# Minibinder design against the resolvase RusA

The target was RusA, a prophage-encoded endonuclease from Desulfurobacteriaceae that resolves Holliday junctions.

Target sequence: MKFKFFFVGKIPSKANYKKISHRRVNGEMKPFIVNNPAVLKAQREALWQLHIQKLFYGLEKFPIEKPVKVSLVFFLSGRVKQRDIDNAEKFVGDILEKGGVLKRDSLIYRKENVEKRIGIKGFDEVVYIEIEELKEEERIDHEKGKPNFPEEFYQFLKKMNMELPNEG

Starting 75-residue minibinder: MDASEEDRRFRSDLQSNFGFDPDDEEFKEVLARFVRFLRAMFDDDDDDNSPEGFRREVKERYAPIIKRFERFLEE

In silico complex, binder last:
Amino acid sequence: MKFKFFFVGKIPSKANYKKISHRRVNGEMKPFIVNNPAVLKAQREALWQLHIQKLFYGLEKFPIEKPVKVSLVFFLSGRVKQRDIDNAEKFVGDILEKGGVLKRDSLIYRKENVEKRIGIKGFDEVVYIEIEELKEEERIDHEKGKPNFPEEFYQFLKKMNMELPNEG
Amino acid sequence: MDASEEDRRFRSDLQSNFGFDPDDEEFKEVLARFVRFLRAMFDDDDDDNSPEGFRREVKERYAPIIKRFERFLEE
């Protein structure tokens, strides 16, 4: 089954993810590292949109606890179109986990398509997300407890006279 | 089910399933922006750059219920 989500709103950059704040502790102002309030607001707004969309699939389908593949499309306009999408990908992974779409963001085994596109008229930032469980043949050794190494790697290990991982 | 019961159930689902305060002005602002996006996706647009079938799926999914969102925002 393929799940399709989207949200409208700001996508934080990596540089804005943390900030230094100060608090009075025992009469002294001491620095603390805290989450950026703008990042927290962006997360909250995205989570509200994701929760509404989960209702259309049925809440019992979530969180997904099996390995998935994900495709992302970032519709960016104005000065945000210059932004590095690596930070935007991290934000999406965080909200998919925090929003209970995925049990853990580490379940994202494959990213099939990740692209920037020209923004949608009237909207500075829109994110489109596709999520699909990996078929059994697409899953790697994580569920079978054995590595999936290229043949060249196995030949390298034999040449070095090293113990090989568990083989089927 | 009439529209009044549908609206009450929708409001209840938001509160019960997600712990939202449906009267939160920030939430209403986010929902209003979401609805504006839905309406934009319903319109024909010659310069559509969305994924193939995305606008049709958005319309099929949300057109039957968008008025429920809009009524909620008017409260």

The site on the target combined a helical face, including Trp48, Ile52, Leu55 and Phe56, with strand residues such as Phe6, Val8 and Tyr128 and a loop carrying Ile120 and Phe123. All structures and binding effects described here were computed, and none was measured experimentally.

Each mutant was built from the best design so far, the incumbent, and compared with it. All substitutions were in the binder.

## 1. Phe69Ile

Phe69Ile, in helix 3, was predicted to bind more weakly and was dropped. Phenylalanine had rested against target Phe56, whereas isoleucine met Ile52. Helix 1 gained contacts, but binder Tyr62 also left Phe56, suggesting that this exposed ring was less well covered.

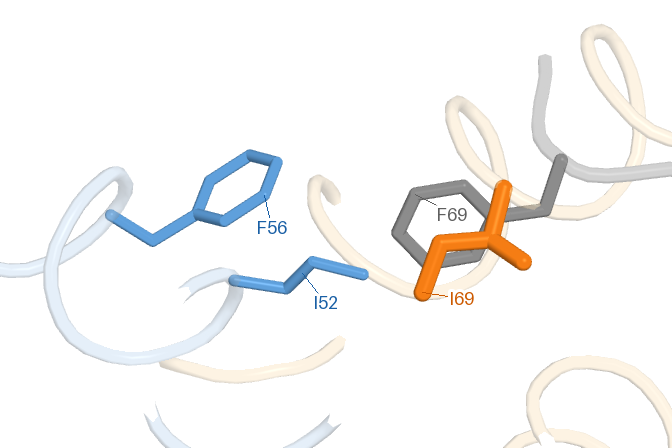
Phe69Ile with target Ile52 and Phe56, showing the old side chain in gray, the new one in orange and target residues in blue. Only one of the repeated predictions is pictured each time, with dashes for its possible hydrogen bonds; only those that persist from model to model count as bonds in the text.

## 2. Asp13Gln and Glu75Gln

The calculation favored Asp13Gln with Glu75Gln, and this mutant became the incumbent. In helix 1, Asp13 had made no lasting contact, while the longer, neutral glutamine reached target Leu55. The binder's terminal residue 75 had no steady partner in either form. Both substitutions removed a negative charge, and their contributions could not be separated.

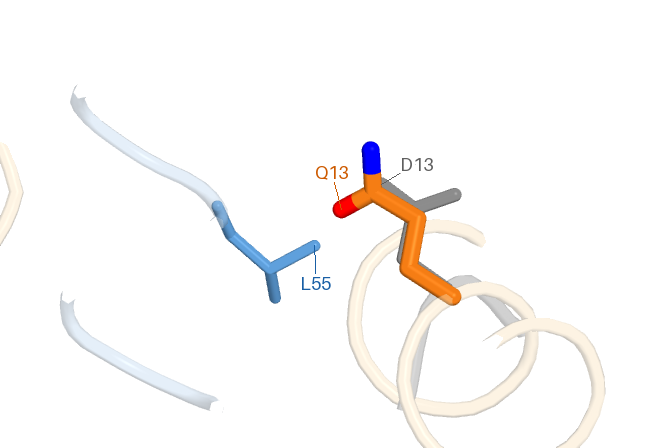
Asp13Gln beside target Leu55.

## 3. Ile65Ala

Predicted binding was stronger with Ile65Ala, which was carried forward. Alanine still touched target Phe56 from helix 3, and nearby binder Tyr62 gained a contact with target Gln53. The smaller side chain may have let the helix settle more comfortably.

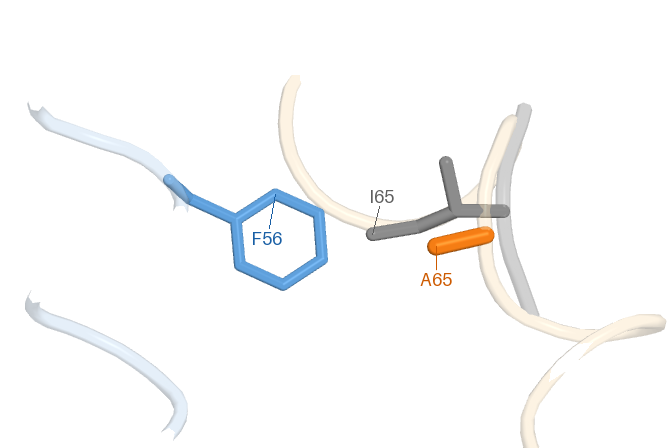
Ile65Ala beside target Phe56.

## 4. Arg61Leu

Arg61Leu made the modelled interaction much weaker and was discarded. The helix 3 arginine had lain against target Phe56 and Tyr57 and hydrogen-bonded to the latter. Leucine, shorter and without a polar tip, only grazed target Lys4 and Tyr57. Binder Asn49 also lost its hydrogen bonds to the target, hinting at a wider shift that new contacts along helix 3 did not offset.

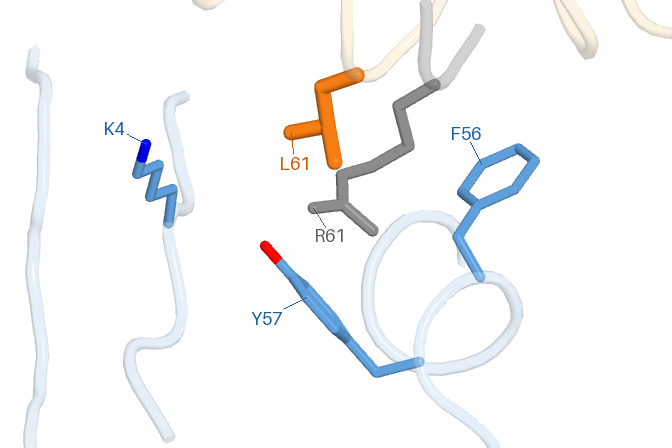
Arg61Leu with target Lys4, Phe56 and Tyr57.

## 5. Asn17Asp and Phe18Leu

The mutant combining Asn17Asp and Phe18Leu, both in helix 1, was predicted to bind more tightly and replaced the incumbent. Residue 17 stayed against target Leu59. Leu18 kept the phenylalanine's contacts with target His51, Leu55 and Leu59, though not Lys54, and binder Phe20 gained His51. A smaller hydrophobe may have fitted better, or the added negative charge may have suited nearby basic residues.

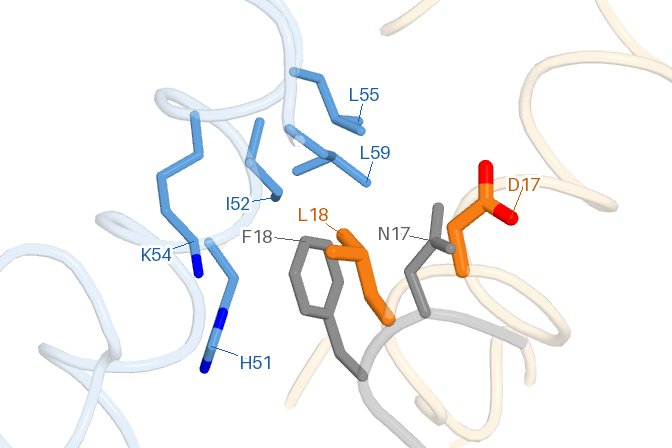
Asn17Asp and Phe18Leu with target His51, Ile52, Lys54, Leu55 and Leu59.

## 6. Leu31Phe and Arg68Met

Leu31Phe with Arg68Met left predicted binding about the same, so the incumbent stayed. In helix 2, Phe31 pressed against target Ile52, which leucine had only brushed. In helix 3, Met68 gave up arginine's faint contact with target Phe56. Binder Phe69 lost Ile52, so the new ring may simply have traded one contact for another.

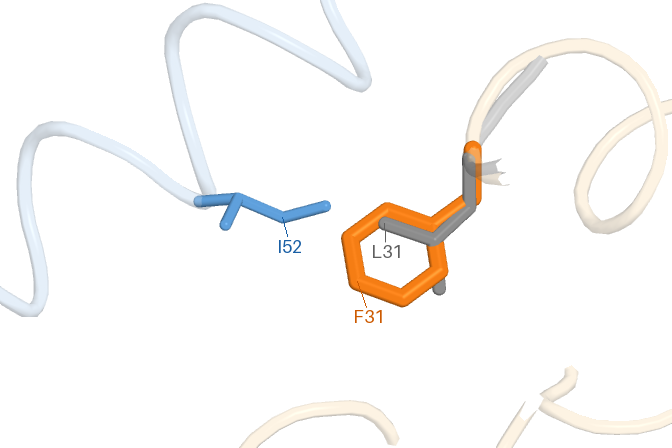
Leu31Phe beside target Ile52.

## 7. Phe27Tyr

Phe27Tyr was strongly disfavored by the calculation and was not kept. Both rings lay against target Trp48 and Ile52 from helix 2, so those contacts did not explain the result. The added hydroxyl may have been hard to accommodate in a hydrophobic spot. Elsewhere, binder Leu18, Glu26 and Asn49 lost interactions with target Leu55, Lys41 and Arg117, respectively.

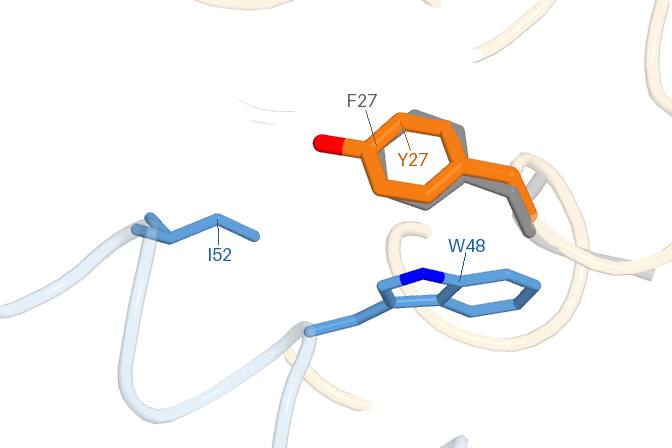
Phe27Tyr with target Trp48 and Ile52.

## 8. Ala40Phe and Asn49Gln

The modelled interaction was essentially unchanged by Ala40Phe with Asn49Gln, and neither was retained. Phe40, in helix 2, kept target Phe123 and added Ile120, which binder Met41 lost. In the following loop, Gln49 preserved the backbone hydrogen bond to target Arg117, but lost asparagine's packing on Phe75 and Ile118 and its hydrogen bond to the Ile118 backbone. A gain and a loss may have cancelled.

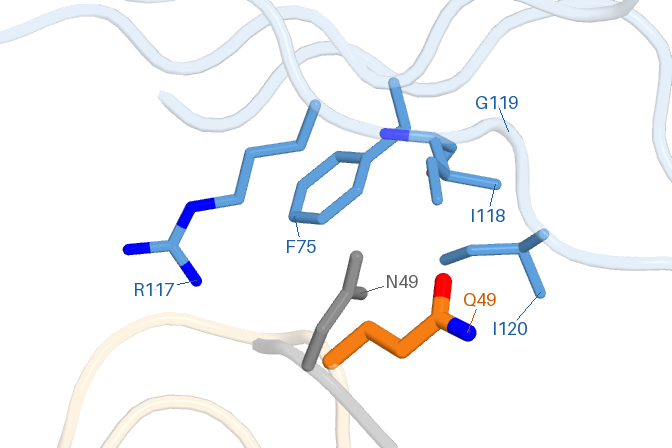
Asn49Gln with target Phe75 and Arg117 to Ile120.

## 9. Leu31Phe and Asn49Gln

Pairing Leu31Phe with Asn49Gln weakened predicted binding, and the incumbent remained. Phe31 again took over target Ile52 from binder Phe69. Gln49 made none of asparagine's hydrogen bonds and only skimmed target Phe75, while binder Pro51 lost target Tyr128. Glutamine's extra length probably fitted this strand edge poorly, although it was never tested alone.

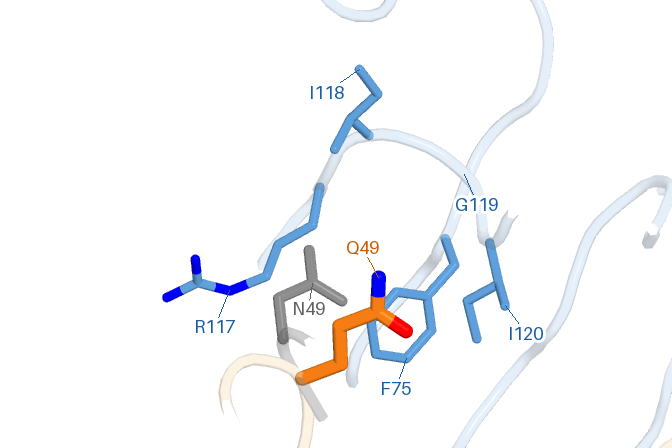
Asn49Gln with target Phe75 and Arg117 to Ile120.

## 10. Tyr62Leu

Tyr62Leu was predicted to bind far more weakly and was rejected. From helix 3, tyrosine had spanned target Phe6, Gln53 and Phe56, but leucine did not reach Gln53. The hydrogen bonds from binder Arg61 to target Tyr57 and binder Asn49 to target Arg117 also disappeared. Hydrophobicity alone seemed insufficient without tyrosine's size and reach.

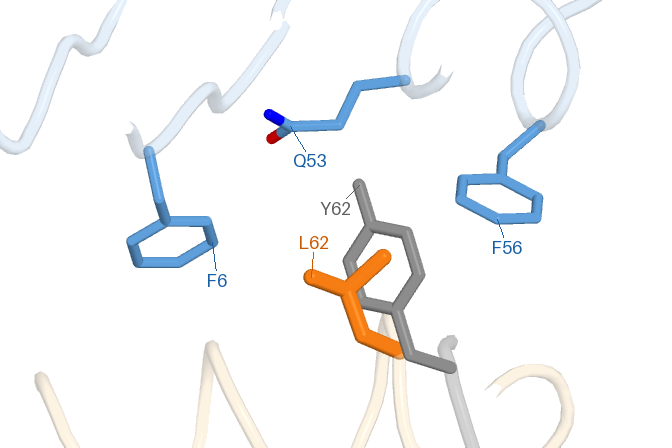
Tyr62Leu with target Phe6, Gln53 and Phe56.

## 11. Gln13Met and Tyr62His

With Gln13Met and Tyr62His, predicted binding was much weaker, and both were dropped. Met13 touched target Leu55 as glutamine had. His62, like leucine before it, kept target Phe6 and Phe56 but missed Gln53. That parallel pointed to the shorter side chain at 62, without clearing Met13.

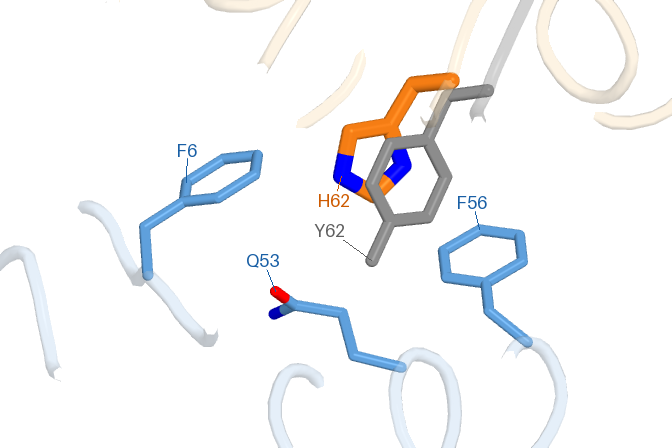
Tyr62His with target Phe6, Gln53 and Phe56.

## 12. Leu38Ala and Arg61Leu

The calculation disfavored Leu38Ala with Arg61Leu, leaving the incumbent in place. In helix 2, Ala38 no longer reached target Phe6. Leu61 touched target Phe56 but lost the packing and hydrogen bond with Tyr57, and binder Glu57 came near the like-charged target Glu130. The contacts did not explain why this penalty was milder than that of Arg61Leu alone.

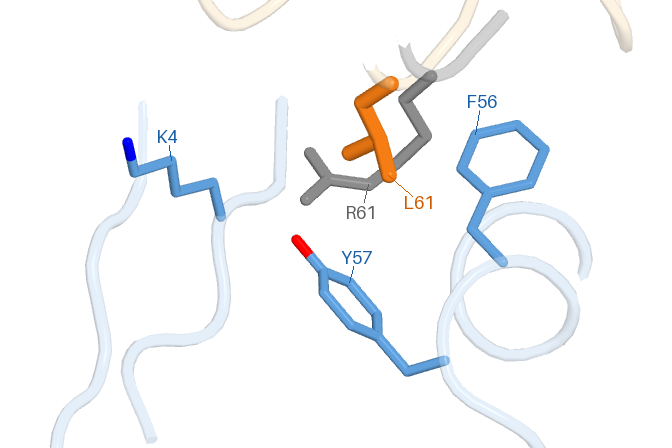
Arg61Leu with target Lys4, Phe56 and Tyr57.

## 13. Arg33Met and Phe54Val

Arg33Met with Phe54Val made little difference to the modelled interaction and was not adopted. In helix 2, Met33 lay against target Val8 and Gly9, without arginine's salt bridge to Glu45 or hydrogen bond to the Val8 backbone. In helix 3, Val54 kept target Phe6 and Tyr128. Binder Phe34 and Leu38 lost Phe6, but new contacts, including a hydrogen bond from binder Glu57 to target Tyr57, may have compensated.

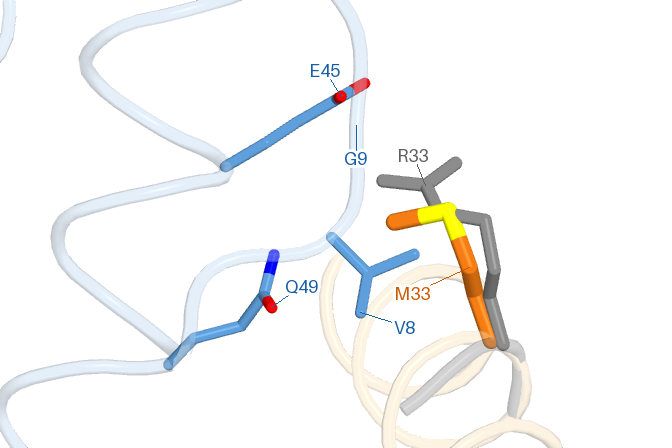
Arg33Met with target Val8, Gly9, Glu45 and Gln49.

## 14. Arg61His and Tyr62Lys

The mutant carrying Arg61His and Tyr62Lys was predicted to bind more weakly and was set aside. His61 held no steady contact where arginine had engaged target Phe56 and Tyr57. Lys62 kept target Phe6 and Phe56 but not Gln53, and binder Arg36 released target Gly122 and Phe123. Either substitution could have contributed, since both removed contacts also lost in earlier disfavored mutants.

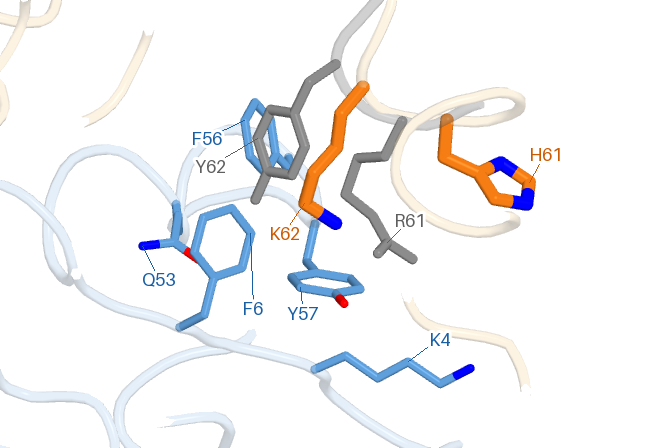
Arg61His and Tyr62Lys with target Lys4, Phe6, Gln53, Phe56 and Tyr57.

## 15. Glu26Asp

Predicted binding was about level after Glu26Asp, in helix 2, so glutamate stayed. The shorter aspartate still touched target Trp48 and lost the salt bridges to Lys41 and Arg44, but also escaped the like charge of Glu45. These effects may have balanced, or the salt bridges may have contributed little.

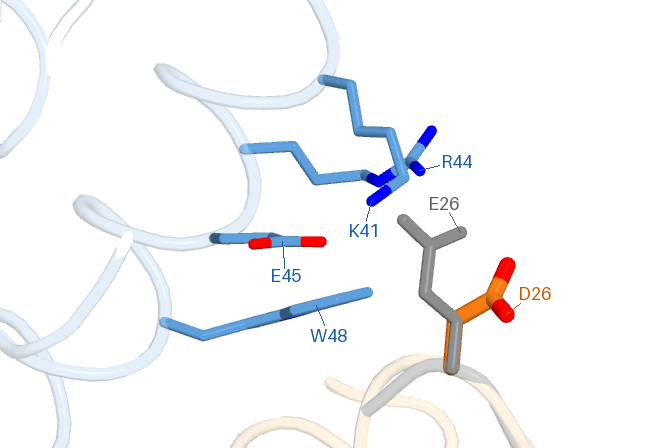
Glu26Asp with target Lys41, Arg44, Glu45 and Trp48.

## 16. Gln13Val and Asp17Phe

The modelled interaction became weaker with Gln13Val and Asp17Phe, and the incumbent was retained. Val13 still met target Leu55 and Phe17 still met Leu59, so the contacts offered no explanation. Valine's low helix propensity or the loss of aspartate's charge could have been responsible.

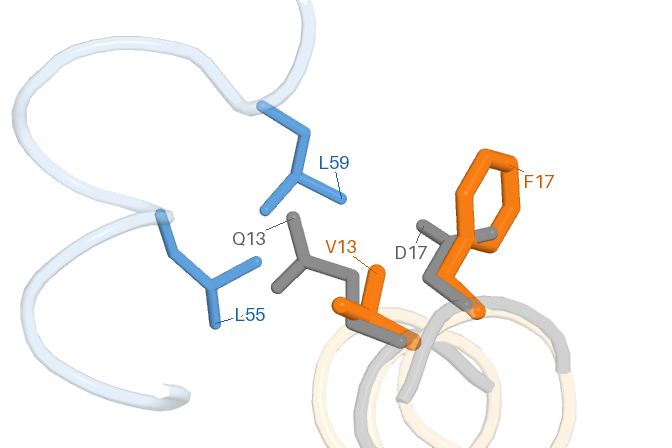
Gln13Val and Asp17Phe with target Leu55 and Leu59.

## The final design

The best design was mutant 5, carrying Asp13Gln, Asn17Asp, Phe18Leu, Ile65Ala and Glu75Gln. It was predicted to bind far more tightly than the starting design, and its interface was modelled with confidence.

Final sequence: MDASEEDRRFRSQLQSDLGFDPDDEEFKEVLARFVRFLRAMFDDDDDDNSPEGFRREVKERYAPAIKRFERFLEQ

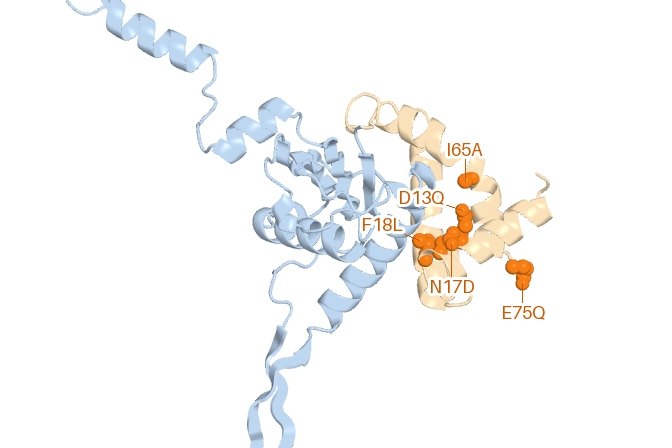
The final complex, with the target in pale blue, the binder in pale orange and side chains that differ from the start as orange spheres.

## What the predictions favored

The predictions favored a hydrophobic interface with precisely sized side chains. The clearest preferences in the binder were phenylalanine without a hydroxyl at 27, against target Trp48 and Ile52; a long, hydrogen-bonding arginine at 61, against target Phe56 and Tyr57; and tyrosine at 62, spanning target Phe6, Gln53 and Phe56. Beside target Phe56, the calculation preferred a small alanine at 65 and an aromatic ring at 69. Binder Phe34 and Phe37 also covered target Phe6, though neither was varied.

Evidence from paired substitutions was less direct. It supported binder Asn49 at the target's strand edge and Gln13, Asp17 and Leu18 around target Leu55 and Leu59. The salt bridges of binder Glu26 and Arg33 appeared dispensable, while extra bulk at 31 or 40 brought no evident gain. The changes to avoid, by these predictions, were shortening binder residues 61 or 62, adding a hydroxyl at 27, replacing the ring at 69 with isoleucine, and making 13 and 17 hydrophobic together.